The target is a betaproteobacterial protein of the nuclear transport factor 2 family, and the sequence used here may be one domain of it. Its binding site combines a helical stretch, the faces of several strands and the loops around them. The binder is a 125-residue nanobody, and both chains are numbered sequentially, without an antibody numbering scheme.

Target sequence: MGFKRDSGSSADVSLIKALVRNQFESLTWTREKEADWDGFADTFLPGASLFPAARPVKPQTVDQFVDRMKRLRAEGKLATFEETPLGCEIRVFGNVAVAFVACEMLENGSTTTRDVSAAVLVRDHDRWCIVAQAWDSETETRKIPADLAVREAQ

Starting nanobody: QVQLVESGGGSVQAGGSLRLSCAASGQISSIYAMGWFRQAPGKEREGVAALVVGDGDTYYADSVKGRFTVSLDNAKNTVYLQMNSLKPEDTALYYCAALLEYYFSHLLPEYYDYWGQGTQVTVSA

On the target, the helical part of the site includes R68, M69 and L72, and the strands contribute F81 and E107. The loops supply A53, A54, K77, L78, N108, T139 and E140. The starting nanobody meets this surface mainly through CDR3, with further contacts from CDR2 and the framework. All structures and binding outcomes here are computational predictions, and none has been measured. Each design changes the best nanobody so far, called the incumbent, and is compared with it.

Design 1 makes the change Y102L in CDR3. The tyrosine packs against the target's A53 and A54, hydrogen-bonds to S137 and uses its backbone to bond to R68. By the model, the variant is about as likely to bind as the start, which remains the incumbent. Leucine keeps the A54 contact and the backbone bond but gives up A53 and S137, suggesting that the ring and its hydroxyl are dispensable.

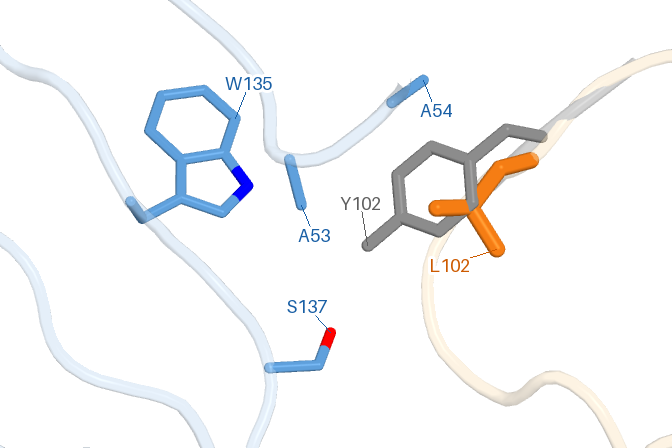
Y102L beside target A53, A54, W135 and S137, with the old side chain gray, the new one orange and target residues blue, as in the other close-ups. Only one of the repeated predictions is pictured each time, with dashes for its possible hydrogen bonds; the text follows the consensus of the predictions, so the two can differ.

Design 2 introduces L108Q at a CDR3 leucine that rests against the target's N108. The model makes this nanobody far less likely to bind and finds no reliable pose for it. Glutamine is chemically a reasonable neighbor for asparagine, so the contacts do not explain the loss.

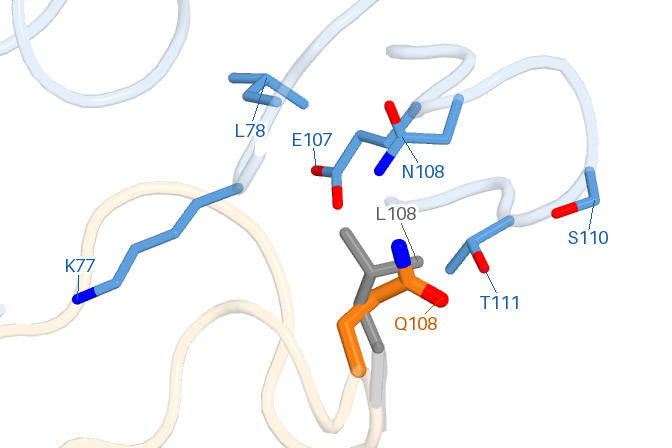
L108Q with target K77, E107, N108, S110 and T111.

Design 3 carries E110V, replacing a CDR3 glutamate that lies against the target's K77. Binding becomes much less likely in the model, and the complex cannot be placed with confidence. Losing an acid beside a lysine could matter in this version of the loop, although the starting structure shows no salt bridge between them.

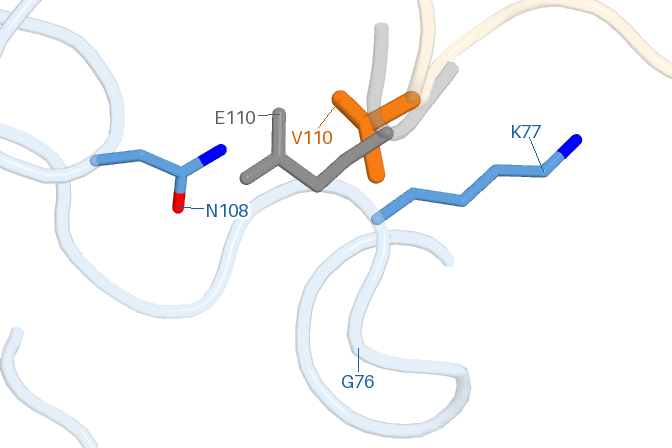
E110V with target G76, K77 and N108.

Design 4 makes S105R, also in CDR3, where the serine's backbone hydrogen-bonds to the target's E107. The result is far less likely to bind, by the model, and has no dependable pose. Arginine might seem a good partner for glutamate, but this position sits close against the target and probably lacks room for a long side chain.

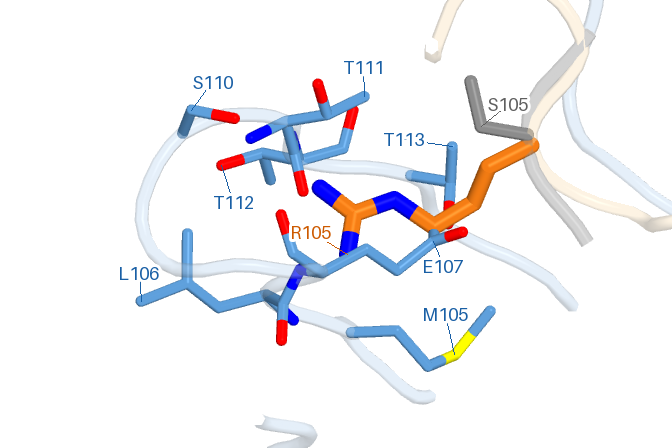
S105R, laid onto the incumbent's pose, near target M105, E107, T111 and T113.

Design 5 introduces F104L. This CDR3 phenylalanine packs among the target's M69, L78, F81 and E107, a largely hydrophobic patch between helix and strands. The model rates the variant much less likely to bind. Leucine still reaches F81 and E107 but loses M69 and L78. Hydrophobicity alone appears insufficient, and the side chain probably has to be large enough to span the patch.

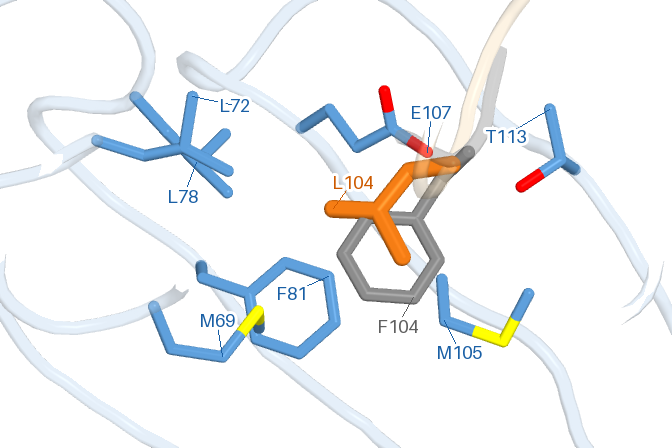
F104L among target M69, L72, L78, F81, M105 and E107.

Design 6 combines Y102Q, L108Q and E110V. The old residues contact the target at A53, A54, R68 and S137 (Y102), at N108 (L108) and at K77 (E110). Together the changes leave the nanobody far less likely to bind, by the model, with no trustworthy pose. L108Q and E110V are each damaging alone in this background, so the result says little about Y102Q except that it does not rescue them.

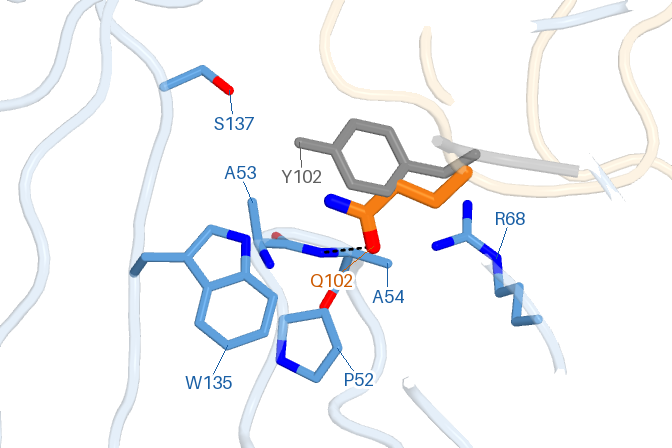
Y102Q with target P52, A53, A54, R68 and S137.

Design 7 combines Y102Q, F104W and L108Q. As before, Y102 lies by the target's A53, A54, R68 and S137, F104 sits among M69, L78, F81 and E107, and L108 touches N108. This design is more likely to bind, by the model, and becomes the incumbent with all three changes. W104 keeps the target's M69, L78 and F81 and reaches M105. Q102 retains A54 and the backbone bond to R68, while Q108 hydrogen-bonds to the target's T111. In CDR2, D55 and D57 now pack against the target's R55 and T139, respectively. A larger ring filling the hydrophobic patch is a plausible explanation, but no variant isolates it. L108Q, costly alone, is evidently acceptable in this company.

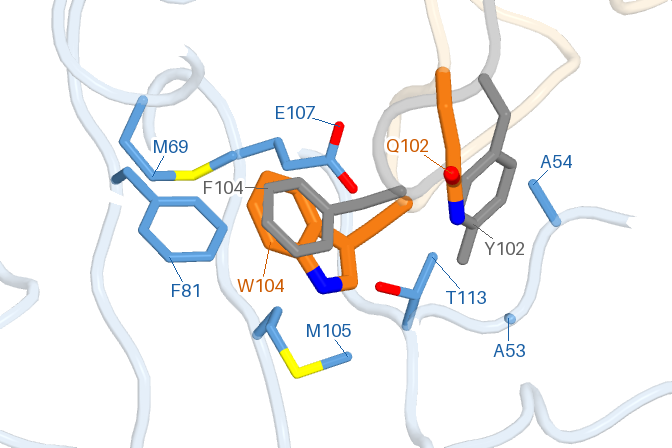
F104W and Y102Q with target A53, A54, M69, F81, M105 and E107.

Design 8 makes Q102Y, W104F and H106N. Q102 touches the target's A54 and R68, W104 fills the patch around M69 and F81, and H106, also in CDR3, has no persistent target contact. The modelled likelihood of binding falls steeply, and no pose is credible. The two reversions recreate design 2 with H106N added. This fits the idea that Q108 needs W104, Q102 or both, although H106N may contribute to the loss.

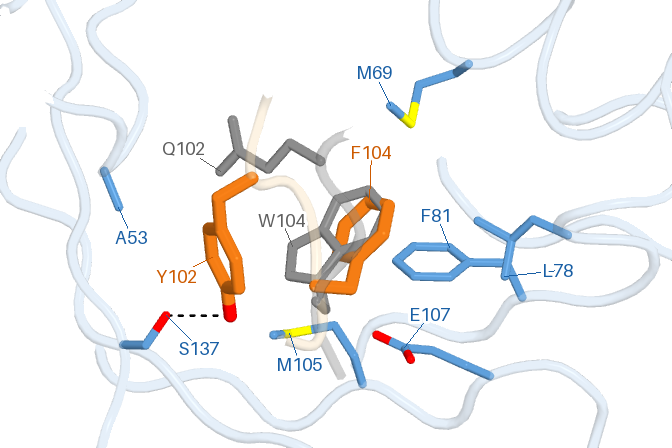
W104F and Q102Y with target A53, M69, L78, F81, M105 and S137.

Design 9 introduces L99A at a CDR3 position with no steady contact with the target. The model finds it neither more nor less likely to bind, and the change is not kept. Alanine makes no contact either. Elsewhere, W104 trades the target's L78 for F65, and Q102 gains P52 and a bond to the A54 backbone, while Y103 and Y111 lose some contact with L78 and K77. These shifts appear to balance out.

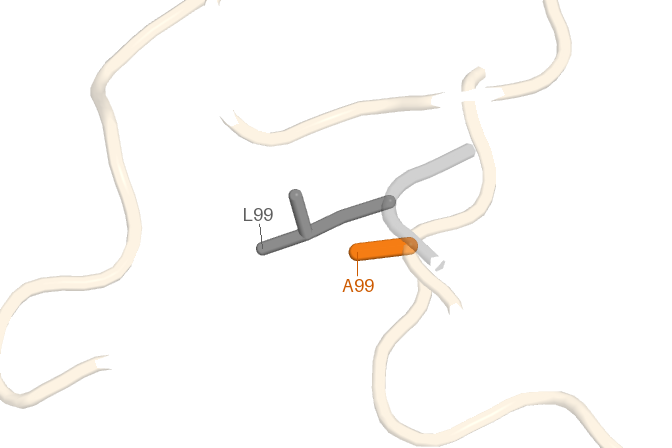
L99A, with no target residue close enough to be drawn.

Design 10 makes Y111I. This CDR3 tyrosine packs against the target's K77, bonds to it through the backbone and hydrogen-bonds to E107. By the model, the variant is far less likely to bind, and its pose is unresolved. Isoleucine has neither the flat ring nor the hydroxyl, so it probably cannot lie along the lysine and reach the glutamate at once.

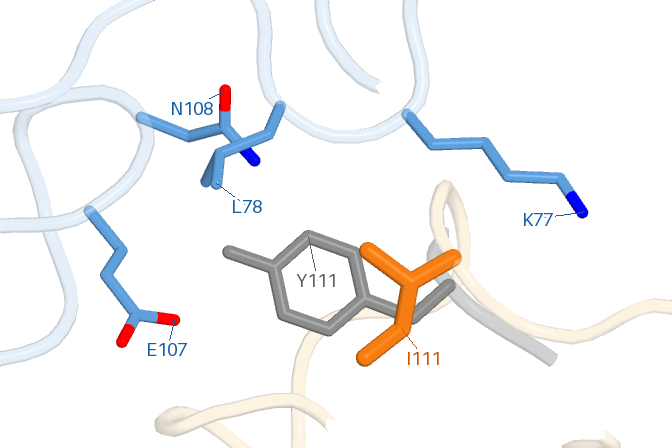
Y111I with target K77, L78, E107 and N108.

Design 11 carries D57S in CDR2. The aspartate packs against the target's T139 and forms a salt bridge with R142, while lying near the like-charged D136. The serine variant is less likely to bind, by the model. S57 holds no lasting contact with the target, which suggests that the salt bridge and packing are worth more than any relief from repulsion by D136.

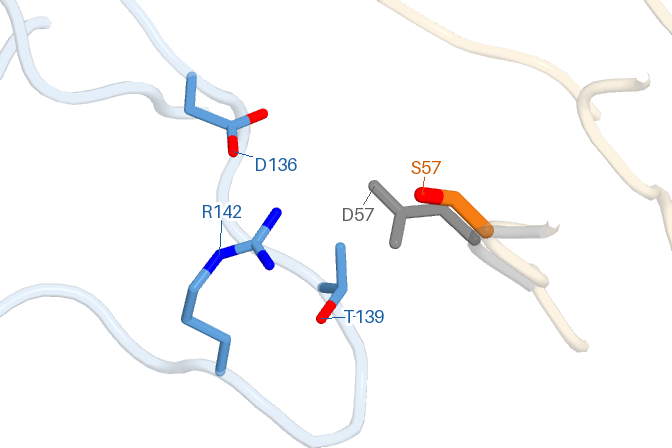
D57S with target D136, T139 and R142.

Design 12 makes E110V again, now on the incumbent from design 7, in which the glutamate only grazes the target's K77 and N108. Here the model finds the variant more likely to bind, and it becomes the incumbent. Valine itself merely brushes the target's G76, K77 and N108. Elsewhere, Q102 gains A53 and a bond to the A54 backbone, and W104 gains F65, while both Y103 and W104 lose L78. Similar shifts bring no benefit in design 9, so the contacts do not fully explain the gain. The contrast with design 3 may arise because E110 no longer packs against K77 and can be given up cheaply.

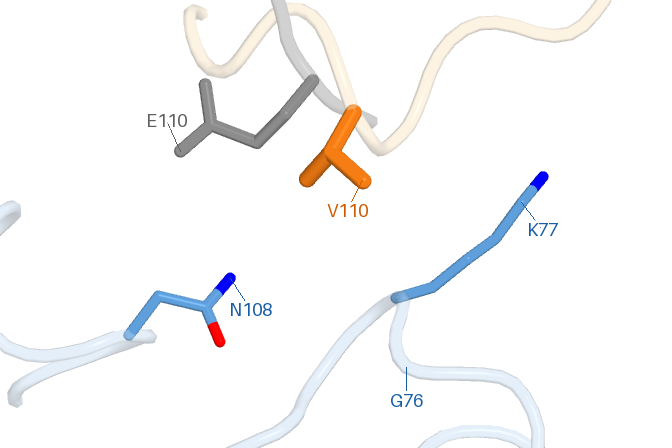
E110V with target G76, K77 and N108.

Design 13 introduces Y111W. In the incumbent, the tyrosine packs against the target's K77 and L78 and keeps its hydrogen bonds to K77 and E107. Tryptophan makes binding much less likely in the model, with no convincing pose. Since isoleucine also fares badly, neither hydrophobicity nor an aromatic ring seems sufficient. The position probably needs tyrosine's particular shape and its hydroxyl directed at E107.

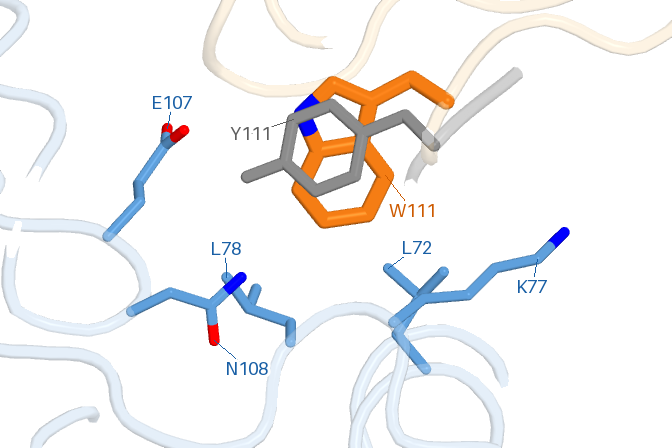
Y111W with target L72, K77, L78, E107 and N108.

Design 14 combines Y32F, E101Q and S105I. Y32 in CDR1 rests on the target's A54, and E101 in CDR3 forms a salt bridge with R71. S105 bonds to the target's E107 through both backbone and side chain and touches T111. The model judges this combination far less likely to bind and cannot settle on a pose. Neutralizing E101 and replacing the small polar S105 with a branched hydrophobe are both plausible causes, but neither can be separated from the other or from Y32F.

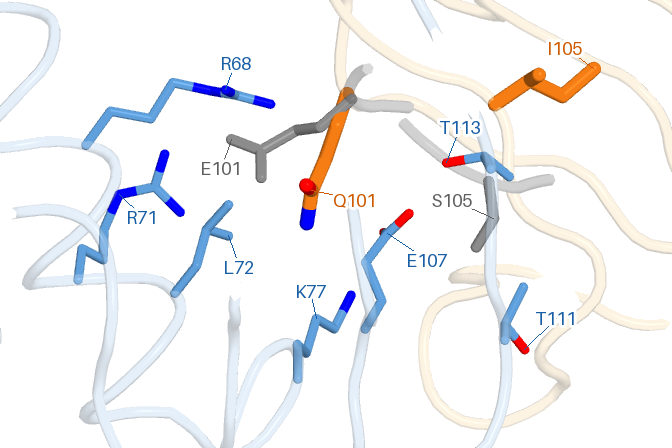
E101Q and S105I, laid onto the incumbent's pose, near target R68, R71, E107 and T111.

Design 15 makes Y32R, Y59E and Y103H. These tyrosines, in CDR1, CDR2 and CDR3, pack respectively against the target's A54, against T139, and against L72 and K77. The nanobody is much less likely to bind, by the model, and no reliable complex emerges. Charged or smaller polar side chains may replace this packing poorly, though the responsible change cannot be identified.

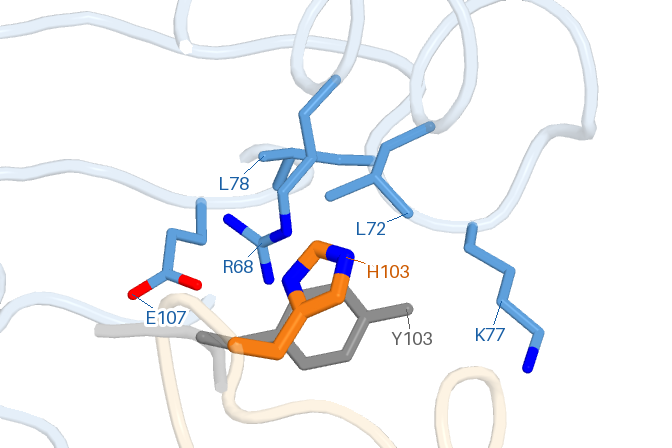
Y103H, laid onto the incumbent's pose, near target R68, L72, K77 and L78.

Design 16 combines Y32F, W104Q and Y111W. Y32 touches the target's A54, and Y111 contacts K77, L78 and E107. W104 packs against the target's F65, M69, F81 and M105 and hydrogen-bonds to D115. Again the modelled likelihood of binding drops sharply, leaving the pose undetermined. Y111W alone is enough for such a loss, so this design adds little evidence about the other changes, although glutamine would be expected to fill the hydrophobic patch poorly.

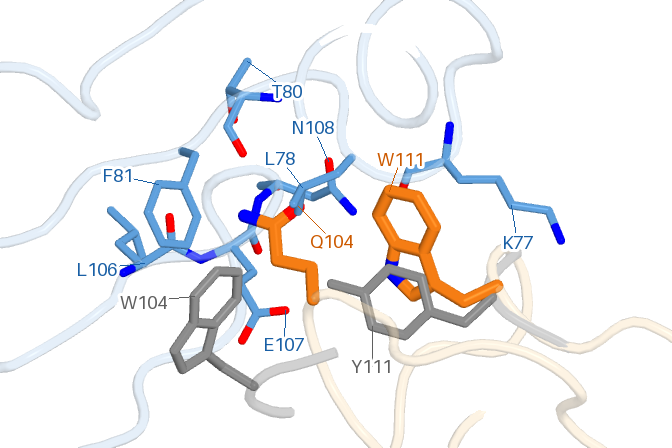
W104Q and Y111W, laid onto the incumbent's pose, near target K77, L78, F81 and E107.

Design 17 introduces V52A at a CDR2 valine that has no regular contact with the target. By the model it is more likely to bind, and it takes over as the incumbent. Alanine does not touch the target steadily either. The binder's E101, however, gains a salt bridge with the target's R68 and packs against R68 and L72, while Q102 loses A53 and Y111 loses its packing on L78. The effect is presumably indirect, with the smaller side chain perhaps letting the loops settle differently.

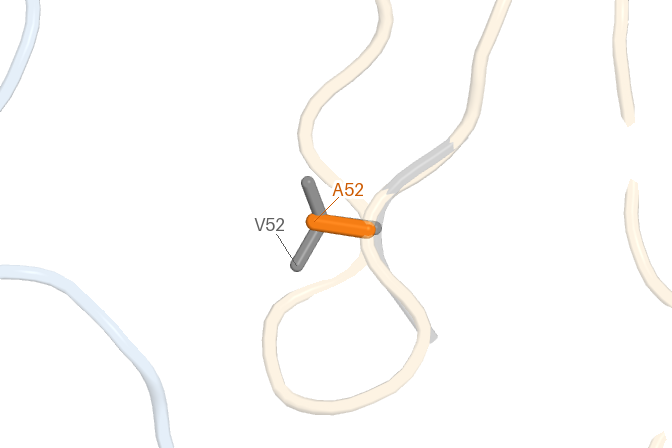
V52A, with no target residue close enough to be drawn.

Design 18 makes Y59Q, replacing the CDR2 tyrosine that packs against the target's T139. The likelihood of binding is essentially unchanged in the model, and the incumbent stays. Q59 has no stable target contact. Q102 regains the target's A53 but loses P52, and E101 loses its packing against R68 and L72. The tyrosine's contact with T139 therefore seems to contribute little.

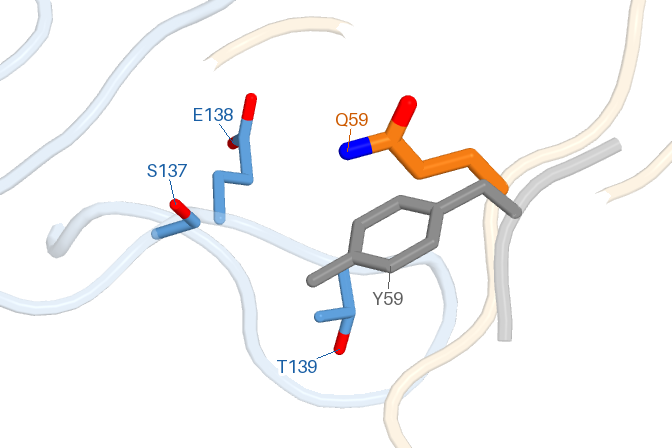
Y59Q with target S137, E138 and T139.

The best design overall is design 17, which carries V52A, Y102Q, F104W, L108Q and E110V. By the model it is far more likely to bind than the starting nanobody, and its interface is predicted with confidence.

Final nanobody: QVQLVESGGGSVQAGGSLRLSCAASGQISSIYAMGWFRQAPGKEREGVAALAVGDGDTYYADSVKGRFTVSLDNAKNTVYLQMNSLKPEDTALYYCAALLEQYWSHLQPVYYDYWGQGTQVTVSA

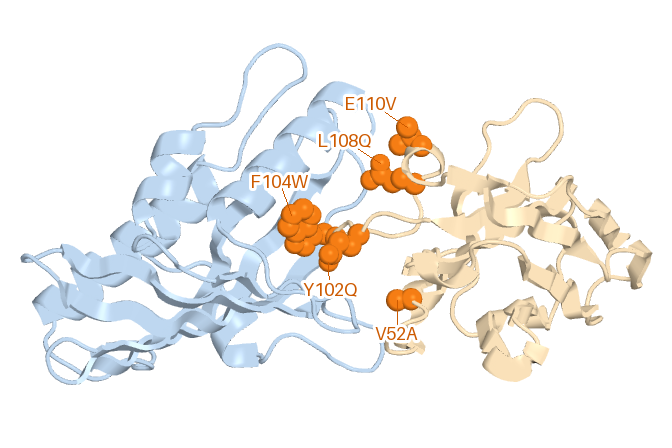
The final complex, with the target pale blue, the binder pale orange and the side chains that differ from the start shown as orange spheres.

For this target, the predictions favor an interface carried by CDR3. Binder position 104 needs a large aromatic side chain against the target's F65, M69, F81 and M105, and the tryptophan of the best design also hydrogen-bonds to D115. Position 111 favors tyrosine, lying along the target's K77 and bonding to E107, while position 105 appears to need a small residue such as serine, which bonds to the same glutamate. Acidic binder residues meet the surrounding basic ones, with D57 facing the target's R142, E101 facing R68 and R71, and D113 facing K77. Of these, only D57 is tested alone, and it is worth keeping.

Binder positions 59, 99 and 102 tolerate the single changes tried, and alanine is favored over valine at 52 despite making no steady contact. Q108 and V110 are acceptable or helpful only in designs that also carry Q102 and W104, so they should not be transferred on their own. The predictions argue against leucine at 104, bulk at 105, isoleucine or tryptophan at 111, and loss of the acid at 57.